Mutating a nanobody against a DUF1127 protein

The target was a DUF1127 domain-containing protein from Tropicimonas.

Target sequence: MAMNDVALGTLPGVSPLRTLRANFADWRRRRAIFWQTYRELDSMSDRELADLRMCRADFYYLAKCKAEAAV

Starting nanobody, numbered sequentially along the chain: QVQLQESGGGLVQPGGSLRLSCAASGRTSSRLLMGWFRQAPGKGREFVASITWSDGSTDYTDSVKGRFTISRDNAKNTMYLQMNNLKPEDTATYYCARIFRALGGLPWELGAHWGQGTQVTVSS

Structure prediction before any mutation:
């Protein structure tokens, strides 16, 4: 694995630091989406939940699905 | 407490028009997306159109753009789908659905509340 890619056609950002930064940025984005979604779900009244046939027990799962769907 | 009642389906010739209605009993929250899906025999349920209840912004699947118009009447808690220039490929059972807006982008099966459906048949 080369730190400097001087040859044509060398593809990967094979630096472990670039891969770690990308994974961390993705993790931060998913975490932010998770908590934003969870807070919005938790802000619903019991009446709103009943109208949508939802229960609070599903909030973690739904927020997790939303965060994962965001790539 | 809340029920979704679809109406307006029927048989129509190609090129014809139909207007579907979806009435919700009870109050509709500004925090909802409402939408129409359709399911042809032997196929999965397909998104057709949605409307954000608070501001009326709309989204359509490509195959219906320019032919179908979704709208809402806040006072009646009713969503409409005006279907013009109908084609045989539009034949399906049409379902009304609503979902909490924060769950947009998920498959609606995960968190949406569904109506029972109305049949639309387009044949010559």

All structures were modeled, and every binding effect is a prediction rather than a measurement.

The first mutant combined R31->F and L110->K. In the parent, R31 of CDR1 hydrogen-bonded to target S43 and formed a salt bridge with target E48, while L110 of CDR3 lay against target C65. The mutant's predicted affinity sank below the parent's. No reliable binding mode emerged, but phenylalanine cannot replace arginine's polar bonds, and lysine may have suited a nonpolar contact poorly.

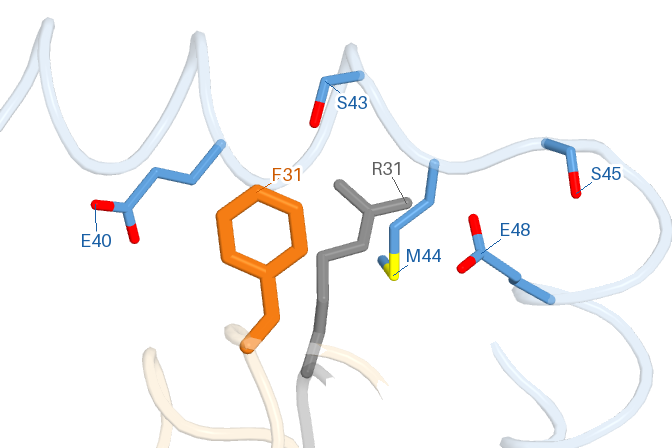
R31->F near target S43, M44 and E48, with the old side chain gray, the new one orange and target residues blue. These views use one predicted model apiece and draw its polar contacts as dashes; the discussion ignores those that don't recur across predictions.

The second mutant carried R27->K, L32->R, R98->S and L103->T. R27 had grazed target D51, and R98 target D51 and L52; L32 had rested on target L52, and L103 on target L41 and L62. What these mutations produced was weaker predicted binding. The new contacts were uncertain, though placing polar groups against the target's leucines was a plausible cost.

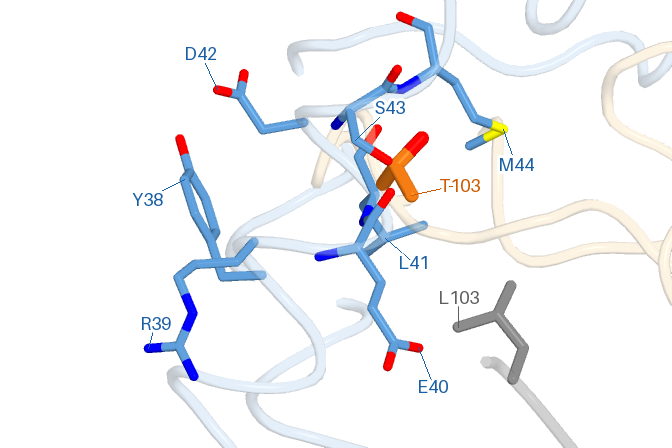
L103->T, overlaid on the parent's pose, near target E40, L41 and M44.

S29->A and A102->L came next. S29 had hydrogen-bonded to target E48, while A102 had touched target E40 and bonded through its backbone to target K66. Modeled engagement of the target was reduced. The nanobody could not be placed with confidence; either the missing hydroxyl or crowding by leucine could have been responsible.

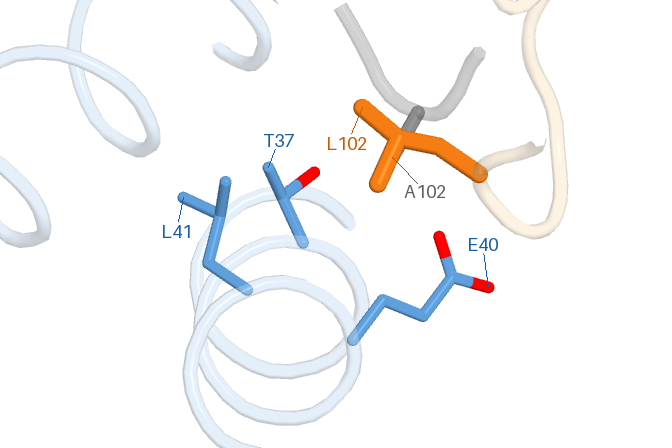
A102->L near target T37, E40 and L41.

A102->H and L110->M altered the alanine beside target E40 and the leucine on target C65. The predicted grip on the target loosened. No dependable complex resulted, but histidine may have been too large for the alanine's site.

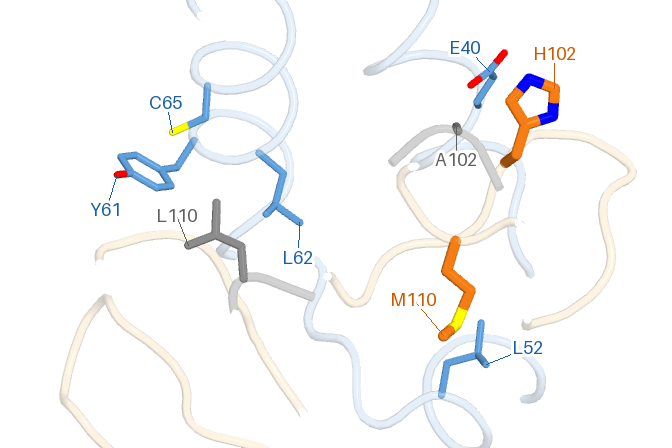
A102->H and L110->M with target E40, L62 and C65.

L103->F and G104->R changed neighbors in CDR3, where L103 had contacted target L41 and L62 and the G104 backbone had bonded to target K66. Affinity was predicted to fall below the parent's. The binding geometry was unresolved, and this stretch of loop perhaps lacked room for the larger side chains.

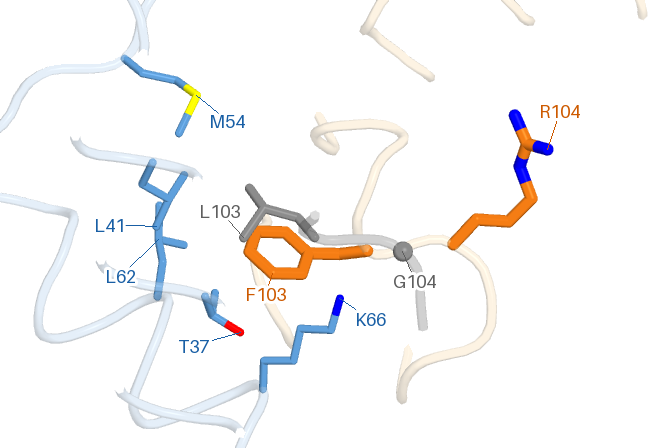
L103->F and G104->R with target L41, L62 and K66.

S29->Y and F100->A replaced the serine bonded to target E48 and the ring lying across target E40, L41, M44 and L52. The pair produced much tighter predicted binding, and this mutant became the parent. Y29 lay against target E48 and D51 and hydrogen-bonded to the latter, while A100 touched only target M44. Elsewhere, A102 reached target L41 and H113 gained a hydrogen bond to target R53. Removing the ring may have let CDR3 settle more closely, although the tyrosine could equally have supplied the gain.

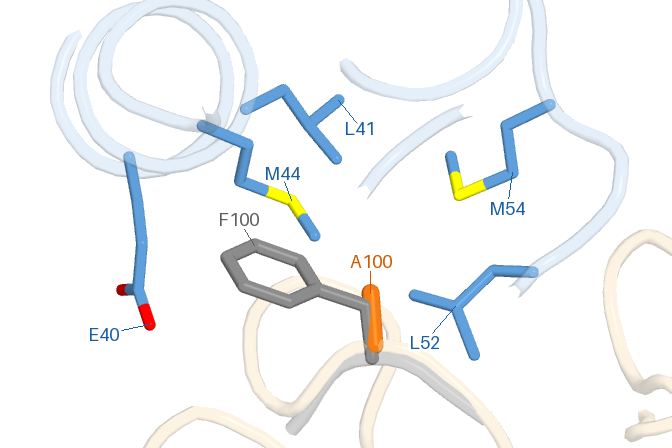
F100->A among target E40, L41, M44, L52 and M54.

The new parent received R27->W, L103->A, G111->W and H113->D. R27 had lain against the like-charged target R47, L103 against target L41 and L62, and H113 against target R53, while G111 had brushed target L52. Computed engagement dropped sharply, and no credible pose remained. Any relief of repulsion at position 27 was possibly outweighed by lost leucine packing or by tryptophan crowding a glycine site.

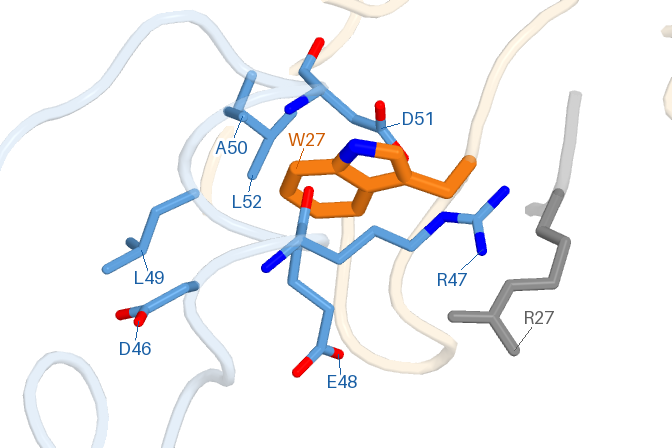
R27->W, overlaid on the parent's pose, near target R47, E48 and D51.

Another mutant joined R31->L, R101->Y, A102->K and L106->W. R31 had engaged target S43, M44 and E48, A102 target E40, L41 and K66, and L106 target C65 and K66; R101 had no consistent partner. The modeled grip loosened greatly. The new contacts could not be assigned, but losing the arginine's salt bridge and enlarging residues already against the target were likely burdens.

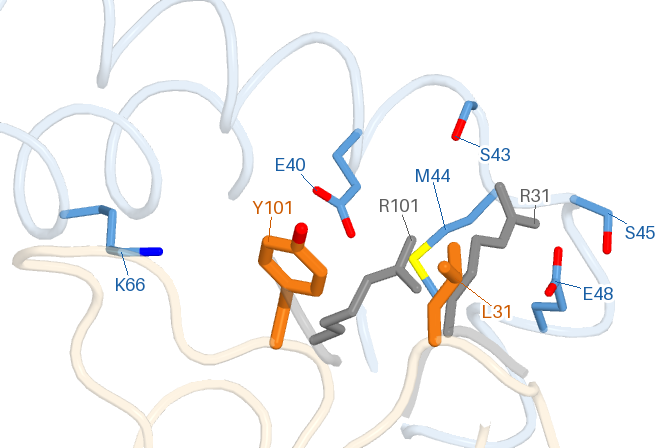
R31->L and R101->Y, overlaid on the parent's pose, with target E40, S43 and E48.

R98->W and G104->L followed. R98 had bonded to the backbone of target D51 and leaned on target L52, and the G104 backbone had bonded to target K66. Predicted affinity sank far below the parent's, with no trustworthy placement. Tryptophan probably could not copy arginine's long, flexible reach, and leucine may have disturbed the loop at position 104.

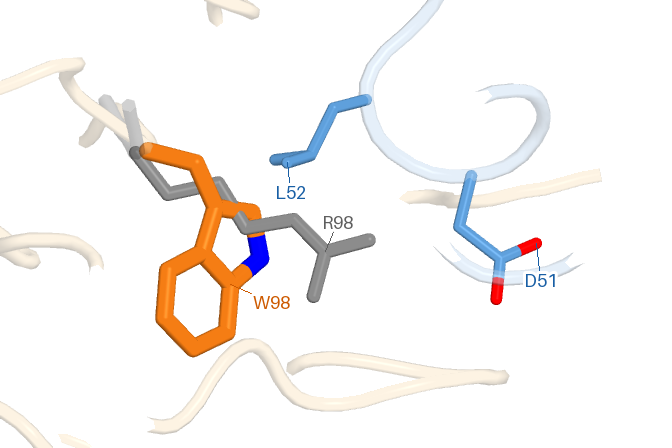
R98->W, overlaid on the parent's pose, beside target D51 and L52.

A102->W and H113->Q replaced the alanine against target E40 and L41 and the histidine bonded to target R53. What resulted was much weaker predicted binding. The interface was undefined, but the result again fitted limited space at position 102, without excluding a cost from losing the histidine.

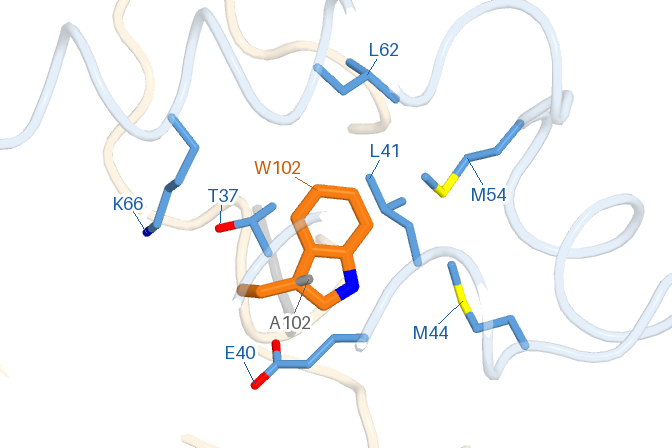
A102->W near target T37, E40, L41 and K66.

R27->D and L103->W reversed the charge beside target R47 and enlarged the residue on target L41 and L62. Predicted engagement was greatly reduced, and the nanobody found no convincing position. Aspartate should in principle complement the target's arginine, so suspicion fell more on the bulky tryptophan, though neither was tested alone.

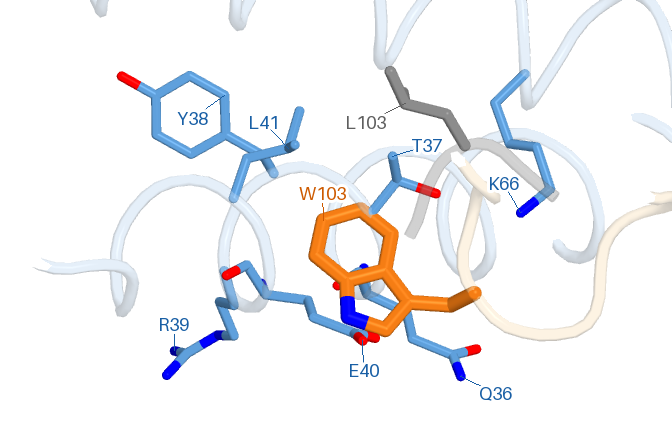
L103->W, overlaid on the parent's pose, near target T37, L41 and K66.

R31->N and A102->G shortened the arginine bonded to target S43 and E48 and removed the methyl group against target E40 and L41. The computed grip slackened markedly. No reliable structure showed why, but asparagine cannot form a salt bridge, and glycine may have cost packing while making the loop more flexible.

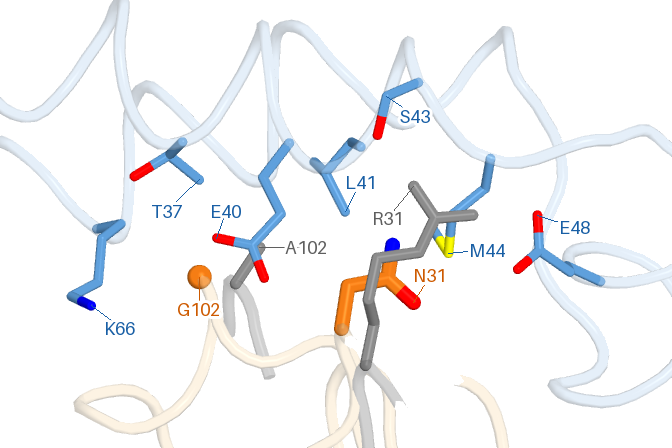
R31->N and A102->G with target E40, L41, S43 and E48.

R98->H and L106->E changed the arginine at target D51 and L52 and the leucine on target C65 and K66. Expected affinity fell far below the parent's. The nanobody shifted: H98 only skimmed target L52, E106 scarcely met target K66, and A102 lost its backbone bond to that lysine. Histidine was probably too short, and a charge complementary to lysine apparently did not make up for leucine's nonpolar surface.

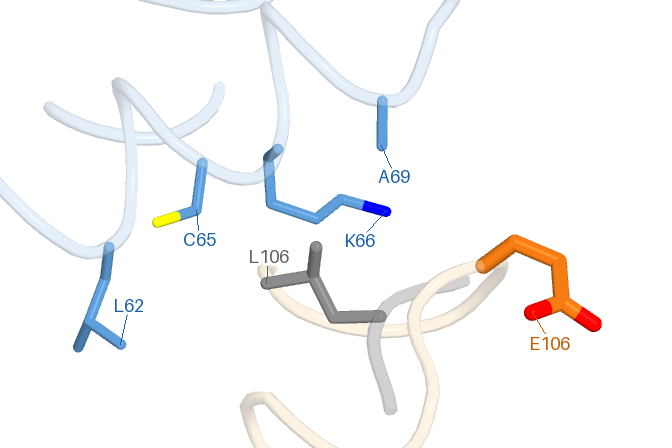
L106->E with target L62, C65, K66 and A69.

R27->Y, Y29->D, R98->H and A102->L were made together. R27 had touched target R47, Y29 target E48 and D51, R98 target D51 and L52, and A102 target E40, L41 and K66. The combination produced far weaker predicted binding and no settled arrangement. Aspartate at position 29 was plausibly repelled by the acidic target residues, and the mutations at 98 and 102 had both appeared in weaker mutants before.

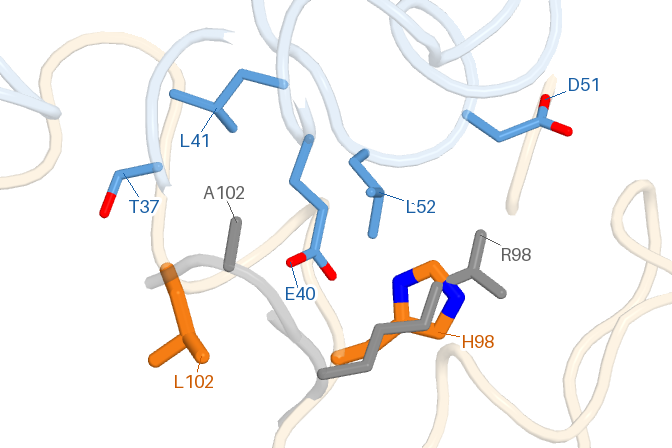
A102->L and R98->H, overlaid on the parent's pose, with target E40, L41, D51 and L52.

The next mutant carried R27->P, Y29->S, L32->F and G104->A. R27 had adjoined target R47, Y29 target E48 and D51, and L32 target L52, while G104 had bonded to target K66. Predicted engagement improved, and this mutant became the parent. F32 spread across target E48, D51 and L52, the restored S29 bonded to target E48, P27 grazed target D51, and A104 kept the backbone bond. R98 gained packing against target D51, and H113 met target L52 but lost its hydrogen bond to target R53. Broader aromatic contact and removal of a like-charge pairing may both have helped. Tyrosine at position 29 was evidently dispensable in this setting.

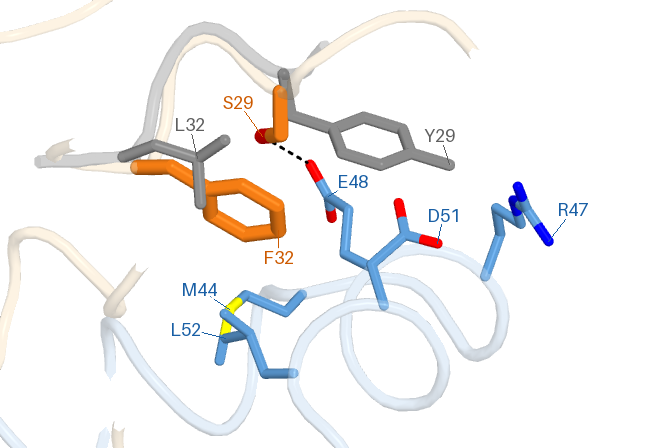
Y29->S and L32->F with target E48, D51 and L52.

That parent received F32->L, A100->L, A104->S and W108->F. F32 had covered target E48, D51 and L52, A100 had touched target M44, and A104 had bonded to target K66; W108 had no lasting contact. The predicted grip loosened greatly. L32 hardly reached target L52, S29 lost target E48, and R98 lost its bond to target D51. L100 contacted target M44, L52 and M54, S104 kept the backbone bond, and F108 remained unengaged. The ring at position 32 may have supported the neighboring bonds, or the larger residue at 100 may have pushed them apart.

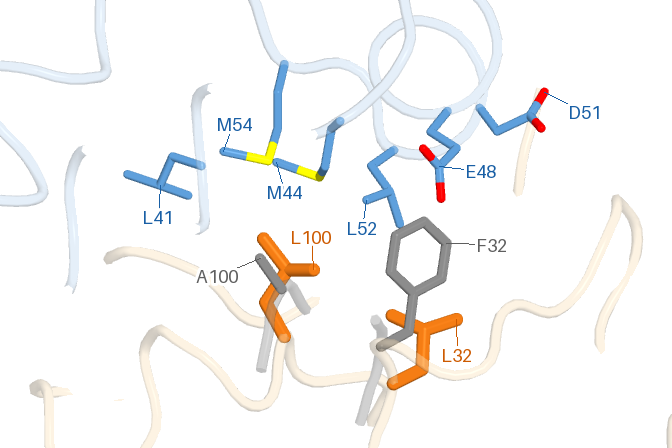
A100->L and F32->L with target M44, E48, D51, L52 and M54.

R31->N, F32->L, M34->D and L110->R were also combined. R31 had engaged target S43, M44 and E48, F32 target E48, D51 and L52, and L110 target C65; M34 had no stable partner. Predicted affinity sank far below the parent's. N31 touched target M44 and hydrogen-bonded to target E48 without a salt bridge, L32 merely brushed target L52, and R110 lay on target L62. R98 again lost its hold on target D51, and gains elsewhere, including a salt bridge from R101 to target E40, did not compensate. Weakened CDR1 contacts were a likely cause, and D34, still off the interface, may have put a charge into the nanobody's core.

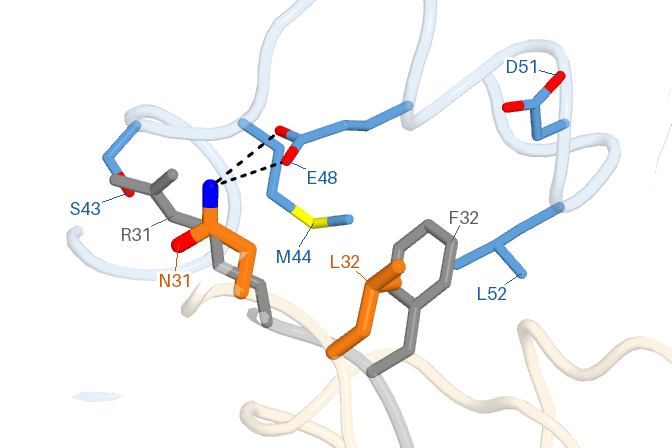
R31->N and F32->L with target S43, M44, E48, D51 and L52.

The best design was therefore the fifteenth mutant, which differed from the start by R27->P, L32->F, F100->A and G104->A. It was predicted to bind far better than the starting nanobody, although its interface was modeled with only moderate confidence.

Final sequence: QVQLQESGGGLVQPGGSLRLSCAASGPTSSRFLMGWFRQAPGKGREFVASITWSDGSTDYTDSVKGRFTISRDNAKNTMYLQMNNLKPEDTATYYCARIARALAGLPWELGAHWGQGTQVTVSS

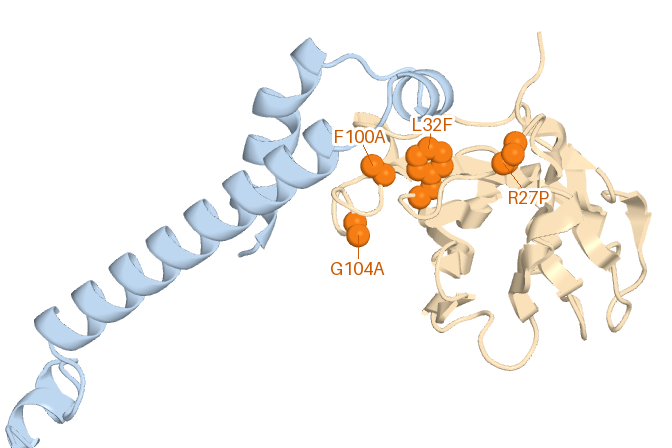
The final complex, with the target pale blue, the nanobody pale orange and side chains that differ from the start shown as orange spheres.

The predictions favored a binder that met the target's acidic E48 and D51 with hydrogen-bond donors at S29, R31 and R98, and with an aromatic ring at position 32 that also covered target L52. In CDR3 they favored leucines at 103, 106 and 110 against target L41, L62 and C65, with H113 beside target L52 and R53. Alanines suited positions 100, 102 and 104, the latter two holding target K66 through their backbones. Because every mutant combined mutations, these individual preferences remain inferences. On that footing, the predictions argued against bulk at the alanine sites, polar or aromatic replacements for the contacting CDR3 leucines, acidic residues facing target E48 and D51, and loss of the arginine at 31 or 98.